A binder for this site on bL21, a protein of the bacterial large ribosomal subunit, faced a problem of mixed chemistry. The surface was built mostly from β-strands, with small and hydrophobic residues lying among acidic and basic ones, so a partner had to cover nonpolar patches while accommodating charges of both signs. The binder was a nanobody of 118 residues. All structures and effects on binding described here came from computer prediction, and none was measured.

The target sequence was: MYAIIETGGKQYRVSPGDVVEVEKLPQEEGAPVTFDRVLLVADGEKVQVGNPFLPGVTVKGTLLGQIKGKKIIVFKYRAKTNYRRKKGHRQRLSRVRIESIEG

The starting nanobody was: QVKLEESGGGLVQAGGSLRLSCAASGSTDSIILNGWFRQAPGKEREFVADILRKNGKTYYADSVKGRFTIYRDNYKNTVYLQMNSLKPEDTAVYYCNAIGSPNFDQYWGQGTQVTVSS

Predicted structure:
Amino acid sequence: MYAIIETGGKQYRVSPGDVVEVEKLPQEEGAPVTFDRVLLVADGEKVQVGNPFLPGVTVKGTLLGQIKGKKIIVFKYRAKTNYRRKKGHRQRLSRVRIESIEG
Amino acid sequence: QVKLEESGGGLVQAGGSLRLSCAASGSTDSIILNGWFRQAPGKEREFVADILRKNGKTYYADSVKGRFTIYRDNYKNTVYLQMNSLKPEDTAVYYCNAIGSPNFDQYWGQGTQVTVSS
Repeated sequence: MYAIIETGGKQYRVSPGDVVEVEKLPQEEGAPVTFDRVLLVADGEKVQVGNPFLPGVTVKGTLLGQIKGKKIIVFKYRAKTNYRRKKGHRQRLSRVRIESIEG
Repeated sequence: QVKLEESGGGLVQAGGSLRLSCAASGSTDSIILNGWFRQAPGKEREFVADILRKNGKTYYADSVKGRFTIYRDNYKNTVYLQMNSLKPEDTAVYYCNAIGSPNFDQYWGQGTQVTVSS
């Protein structure tokens, strides 16, 4: 059994017991997390597809920690010169234990 | 690293009770979350309960809520699952689980069989 959830503009395939890295969530470490934007639930051969989300379906978990992802380089172009500026950026992520798919 | 060992499984009549134990050894101070999962024959492993080390907050699957209680003895580095009002559908291999900091490594026990007869 798994679900496809949407959070932070990205989609994730999750099953109970997974530890996933998602776009930063506002909760404190140890707080409950509920994902209510569930696009799909698959249970063996049975698949429920949302339009765009399944009403009454949630995915619950526990926030384990806030982490920084890999450093990525973002180019910025300045219009007044041909100067190209490199800027380092670290994606802010949350690590979540997926506990249940409910609904 | 962390090693987990379950015990306390067995055969019990419907309506009965069992207590599972999960003893942790090794780098146990790194554990931030303890949990129980179960797997019945021909089914996927499913979440049962977990408990946070930091504040003792618990979460339960809806199917066991009100019947099962997870708790931890910090002194013994042991996590328990008290299972009351057992049903045949609770029959499964029960696995102890732990998550350690700072890398969020997952650790699993070998499992203990629980069989609930009608």

Residues were numbered sequentially along each chain, with no antibody scheme. At the start, the binder's CDR1 and CDR3 loops gathered around the target's Leu64 and Arg97. CDR2 faced the target's Gly30, Thr62 and Glu99, and the binder's framework residues Phe37 and Phe47 lay near the target's Pro16 and Gly17. Each step mutated the template, meaning the best design so far, and was compared with it.

The first step changed tyrosine 59 to phenylalanine in CDR2, where the tyrosine had rested against the target's Glu99. The mutant ranked lower, and the template was kept. The model could not place the mutant reliably, so there were no new contacts to read. A ring stripped of its hydroxyl may have been a poor neighbor for a carboxylate, although that did not mean the position required a polar group.

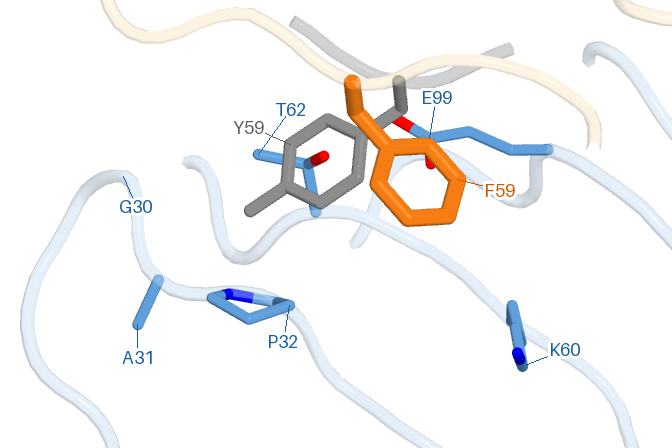
Tyrosine 59 to phenylalanine near the target's Glu99, Thr62 and Pro32, with the old side chain in gray, the new one in orange and target residues in blue. The close-ups each come from a single predicted structure, whose polar contacts are dashed; the discussion ignores those that don't recur across predictions.

The next step combined leucine 52 to tyrosine with tyrosine 59 to leucine. In this part of CDR2, Leu52 had touched the target's Gly30 and Thr62, and Tyr59 its Glu99. The pair ranked higher and became the template. Tyr52 now lay against the target's Glu29 and Gly30, Leu59 still met Glu99, and the binder's Leu33 reached the target's Leu64. Glycine leaves the backbone exposed, and a flat ring plausibly covered it well, but neither mutation could be credited alone.

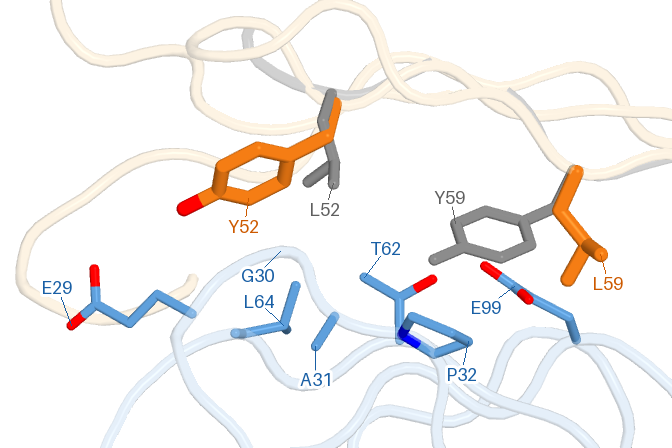
Leucine 52 to tyrosine and tyrosine 59 to leucine, with the target's Glu29, Gly30, Thr62 and Glu99.

Leucine 33 to aspartate, in CDR1, was then paired with tyrosine 52 to asparagine. The leucine had contacted the target's Leu64 and Arg97, and the tyrosine its Glu29 and Gly30. This was expected to hurt binding greatly and was discarded. No trustworthy arrangement of the complex emerged. Both replacements were short and polar, so lost nonpolar coverage was a likely cause, one that the nearby charge of Arg97 apparently could not offset.

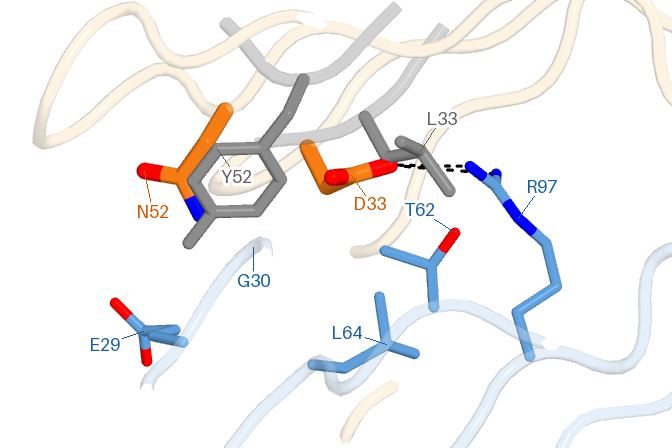
Leucine 33 to aspartate and tyrosine 52 to asparagine, with the target's Glu29, Gly30, Leu64 and Arg97.

Another step made tyrosine 52 to arginine and glutamine 106 to histidine. Tyr52 had covered the target's Glu29 and Gly30, while Gln106 in CDR3 had hydrogen-bonded to the target's Arg97 and Gly17 backbone. The design ranked far lower and was dropped. Its docking was too uncertain to interpret. Histidine may have been unable to reproduce the glutamine's bonds, or a flexible arginine may have been a poor substitute for the ring.

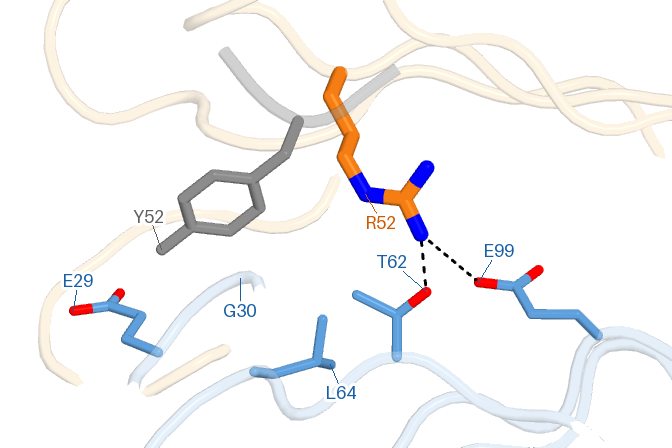
Tyrosine 52 to arginine, with the target's Glu29, Gly30, Thr62 and Glu99.

Threonine 28 to valine altered a CDR1 residue that had no lasting contact with the target. The ranking was essentially unchanged, and threonine stayed. Valine also remained clear of the target, so exchanging a hydroxyl for a methyl group presumably had little to act on.

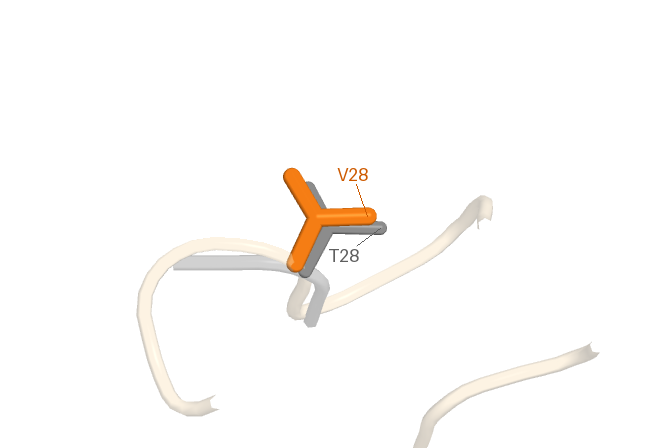
Threonine 28 to valine, with no target residue near enough to be drawn.

Lysine 57 to arginine came next, at a CDR2 position that had leaned on the target's Pro32. It was expected to help and was carried forward. The arginine kept the proline contact and added hydrogen bonds to the target's Thr62 and Gly30 backbone. Both residues are positive, so the gain probably came from the guanidinium group, which is longer in reach and can donate hydrogen bonds in several directions.

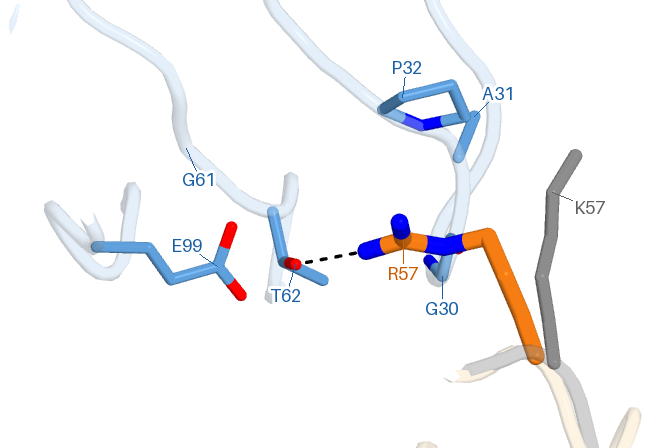
Lysine 57 to arginine, with the target's Gly30, Pro32 and Thr62.

Nearby in CDR2, asparagine 55 to aspartate changed a residue that only grazed the target's Gly30. The mutant ranked far lower, so asparagine was retained. Asp55 made no persistent contact, and the binder's Arg57 lost its bond to the target's Thr62. Farther off, the binder's Ile32 and Phe104 parted from the target's Leu64 and Ile67, respectively. A new negative charge may have been unwelcome near the target's Glu29, or may have disturbed the loop. Even a marginal contact position could evidently matter.

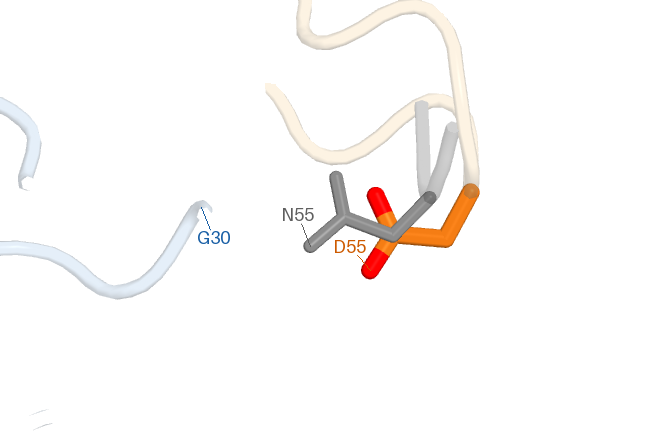
Asparagine 55 to aspartate beside the target's Gly30.

Aspartate 50 to leucine was tried together with asparagine 103 to glycine. Asp50 in CDR2 had touched the target's Glu99 despite their like charges, and the backbone of Asn103 in CDR3 had hydrogen-bonded to the target's Arg95. The combination was expected to hurt badly and was set aside. The model found no dependable binding mode. Removing an apparent repulsion was not enough, perhaps because leucine fitted poorly among polar groups, or because glycine loosened CDR3.

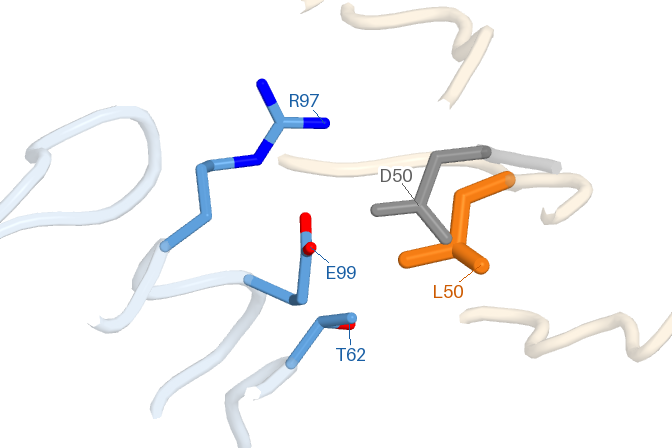
Aspartate 50 to leucine, with the target's Thr62, Arg97 and Glu99.

The following step joined arginine 57 to histidine with phenylalanine 104 to leucine. Arg57 had engaged the target's Gly30, Pro32 and Thr62, while Phe104 in CDR3 had spread over its Leu64, Gly65, Ile67 and Arg95. This design fell far below the template and was not kept. His57 shifted toward the target's Glu28, Gly30 and Ala31, hydrogen-bonding to Glu28 and the Ala31 backbone but leaving Pro32 and Thr62. Leu104 retained only Leu64 and Arg95. New hydrogen bonds, including others from the binder's Asp50 and Tyr52, seemingly did not make up for what the larger side chains had provided.

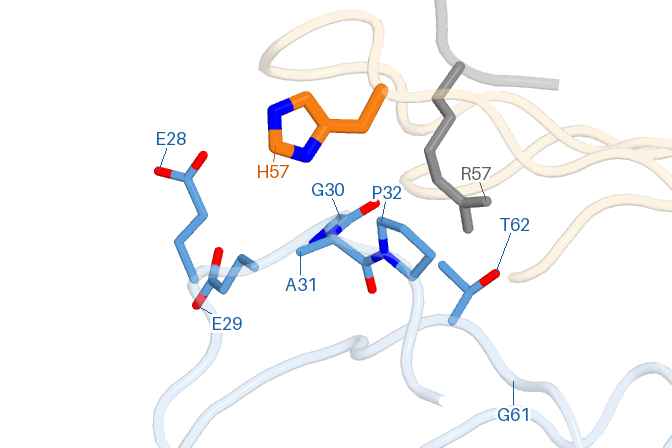
Arginine 57 to histidine, with the target's Glu28, Gly30, Ala31, Pro32 and Thr62.

Leucine 33 to methionine then accompanied leucine 59 to glutamine. In this template, Leu33 had touched the target's Arg97, and Leu59 its Glu99. The result ranked higher and took over as the template. Met33 stretched across the target's Thr62, Leu64 and Arg97, and Gln59 stayed against Glu99. The binder's Arg57 gained a salt bridge to Glu99, and its Asn55 a hydrogen bond to the target's Gly30 backbone, although its Gln106 lost the bond to Gly17. An amide beside an acid and a flexible nonpolar chain beside a leucine were both reasonable matches, and their shares could not be separated.

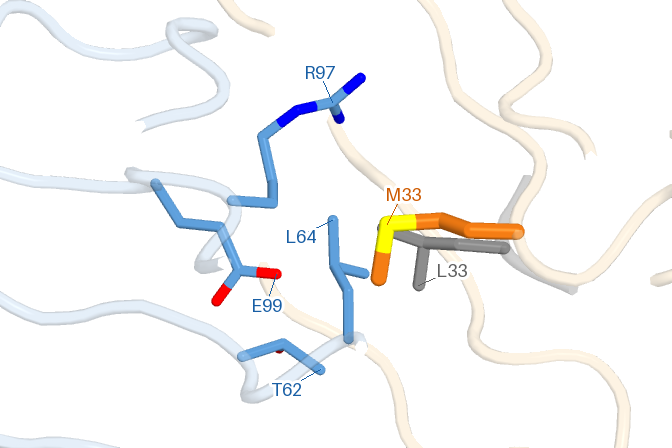
Leucine 33 to methionine, with the target's Thr62, Leu64 and Arg97.

Aspartate 29 to serine removed a charge from a CDR1 position that did not consistently meet the target. It was expected to make little difference, and the template stood. Serine likewise stayed out of contact, which suggested that this part of the loop contributed little to recognition.

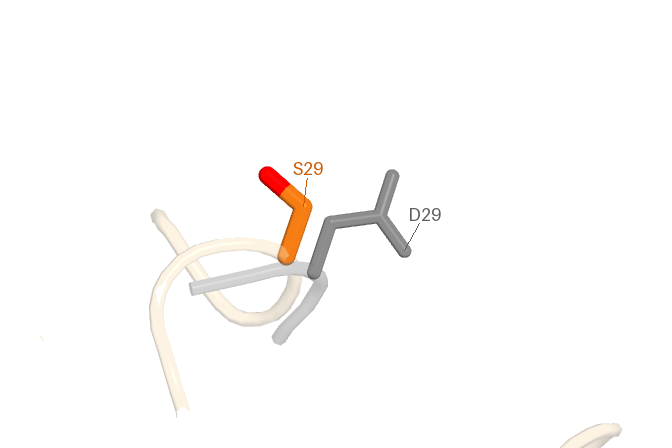
Aspartate 29 to serine, with no target residue within drawing range.

One step then brought together methionine 33 to leucine, arginine 53 to valine and aspartate 105 to proline. Met33 had contacted the target's Thr62, Leu64 and Arg97, whereas Arg53 in CDR2 and Asp105 in CDR3 had no stable partners on the target. The set was expected to help, and all three mutations went forward. Leu33 kept Thr62 and Arg97, while Val53 and Pro105 stayed off the target. Elsewhere, the binder's framework Asp62 gained a salt bridge to the target's Lys60 and a backbone hydrogen bond to its Glu102, while the binder's Asp50 lost a salt bridge to Arg97. Proline may have stiffened CDR3, but the contacts gave no clear explanation.

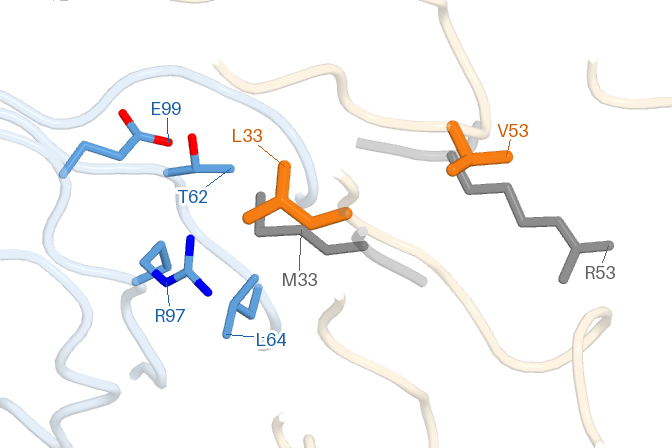
Methionine 33 to leucine and arginine 53 to valine, with the target's Thr62, Leu64, Arg97 and Glu99.

Within CDR2, aspartate 50 to threonine, tyrosine 52 to phenylalanine and arginine 57 to lysine were made at once. The old residues had met, respectively, the target's Glu99, its Glu29 and Gly30, and its Gly30, Pro32 and Thr62. The design ranked far lower and was rejected. Thr50 and Phe52 kept their predecessors' partners, but Lys57 merely brushed Gly30 and Ala31, and the binder's Gln59 left Glu99. Losing the arginine's hydrogen bonds probably contributed, in line with the earlier comparison of lysine and arginine, though the other mutations may have cost something too.

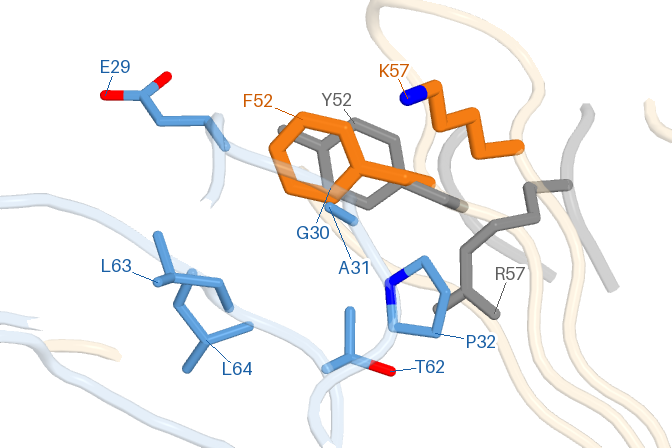
Tyrosine 52 to phenylalanine and arginine 57 to lysine, with the target's Glu29, Gly30, Ala31, Pro32 and Thr62.

Isoleucine 99 to leucine moved a branch point in a CDR3 side chain that had sat against the target's Leu64 and Arg97. This was expected to hurt severely, and isoleucine remained. Leu99 touched the target's Val19 and Leu64 but no longer Arg97. The binder's Asn103 also lost its backbone bond to the target's Arg95, and its Phe104 left Gly65, while CDR2 rearranged its contacts. Since the two residues are isomers, shape was the likely issue, with the β-branched isoleucine perhaps holding CDR3 in position.

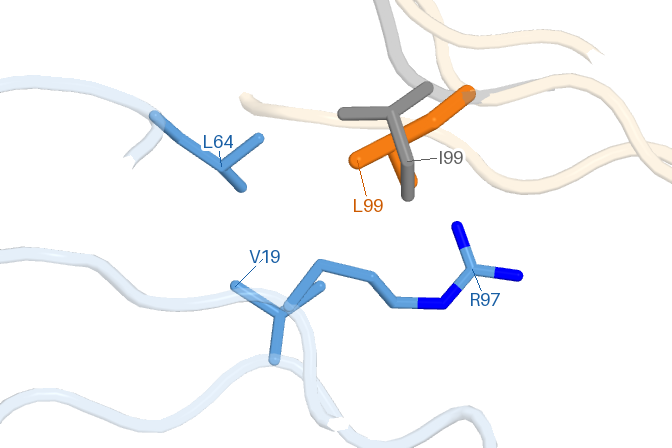
Isoleucine 99 to leucine, with the target's Val19, Leu64 and Arg97.

Tyrosine 52 to alanine was combined with phenylalanine 104 to tyrosine. Tyr52 had lain over the target's Glu29 and Gly30, and Phe104 over its Leu64, Gly65 and Arg95. The pair ranked lower, leaving the template in place. Ala52 scarcely reached Gly30, whereas Tyr104 kept the same neighbors as phenylalanine. The binder's Asp62 lost its bonds to the target's Lys60 and Glu102. The missing ring at position 52 was the more obvious suspect, but a cost from the added hydroxyl could not be excluded.

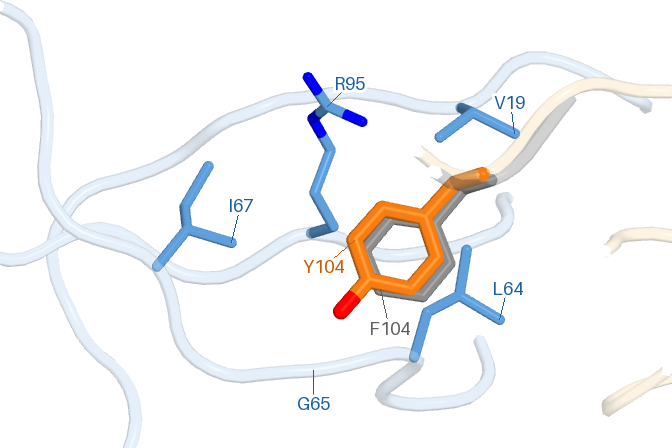
Phenylalanine 104 to tyrosine, with the target's Leu64, Gly65, Ile67 and Arg95.

Leucine 33 to phenylalanine was paired with arginine 57 to glutamate. Leu33 had touched the target's Thr62 and Arg97, and Arg57 had rested on its Pro32 while bonding to Gly30 and Thr62. The design ranked far lower and was not adopted. The model could not settle on a convincing complex. Glutamate could not donate the arginine's hydrogen bonds and brought negative charge near the target's Glu99, and a rigid ring may have crowded a space that had accepted leucine and methionine.

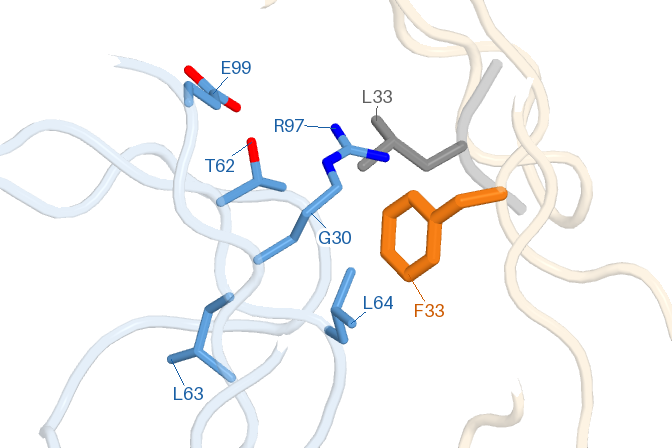
Leucine 33 to phenylalanine, with the target's Thr62, Leu64 and Arg97.

The best design overall was therefore the template that had acquired Val53 and Pro105, alongside Tyr52, Arg57 and Gln59. It ranked far higher than the start, and its interface was predicted with confidence.

Its sequence was: QVKLEESGGGLVQAGGSLRLSCAASGSTDSIILNGWFRQAPGKEREFVADIYVKNGRTQYADSVKGRFTIYRDNYKNTVYLQMNSLKPEDTAVYYCNAIGSPNFPQYWGQGTQVTVSS

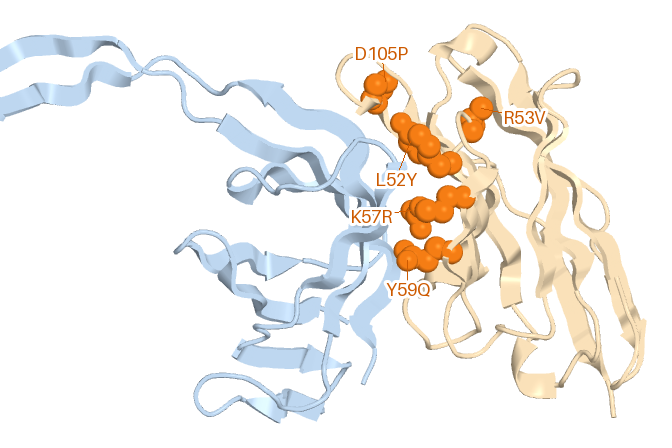
The final complex, with the target in pale blue, the binder in pale orange and the side chains that differ from the start as orange spheres.

Taken together, the predictions favored nonpolar side chains of particular shapes around the target's Leu64 and Arg97. On the binder, that meant isoleucine at 99, leucine or methionine at 33 and probably an aromatic ring at 104. Hydrogen bonds surrounded this patch, from the binder's Asn97 and Gln106 to the target's Arg97, and from the backbone of the binder's Asn103 to the target's Arg95. In CDR2, the clearest preference was for arginine at 57, linking the target's Gly30 backbone and Thr62. Tyr52 over the target's Glu29 and Gly30 was favored too, as was Gln59, which ended up hydrogen-bonded to the target's Glu99, though both were only tested alongside other mutations. The binder's framework completed the interface through Phe37, Phe47 and Asp62.

The predictions argued against aspartate at binder position 55, leucine at 99 and, in the starting context, phenylalanine at 59. On the weaker evidence of combined mutations, they also discouraged aspartate or phenylalanine at 33, small residues at 52 and replacing Asp50 merely because it faced another acid. The mutations tried at positions 28 and 29 were neutral. Overall, the modelled site rewarded a close fit and well-placed hydrogen bonds, and a mutation that looked conservative was not necessarily a safe one.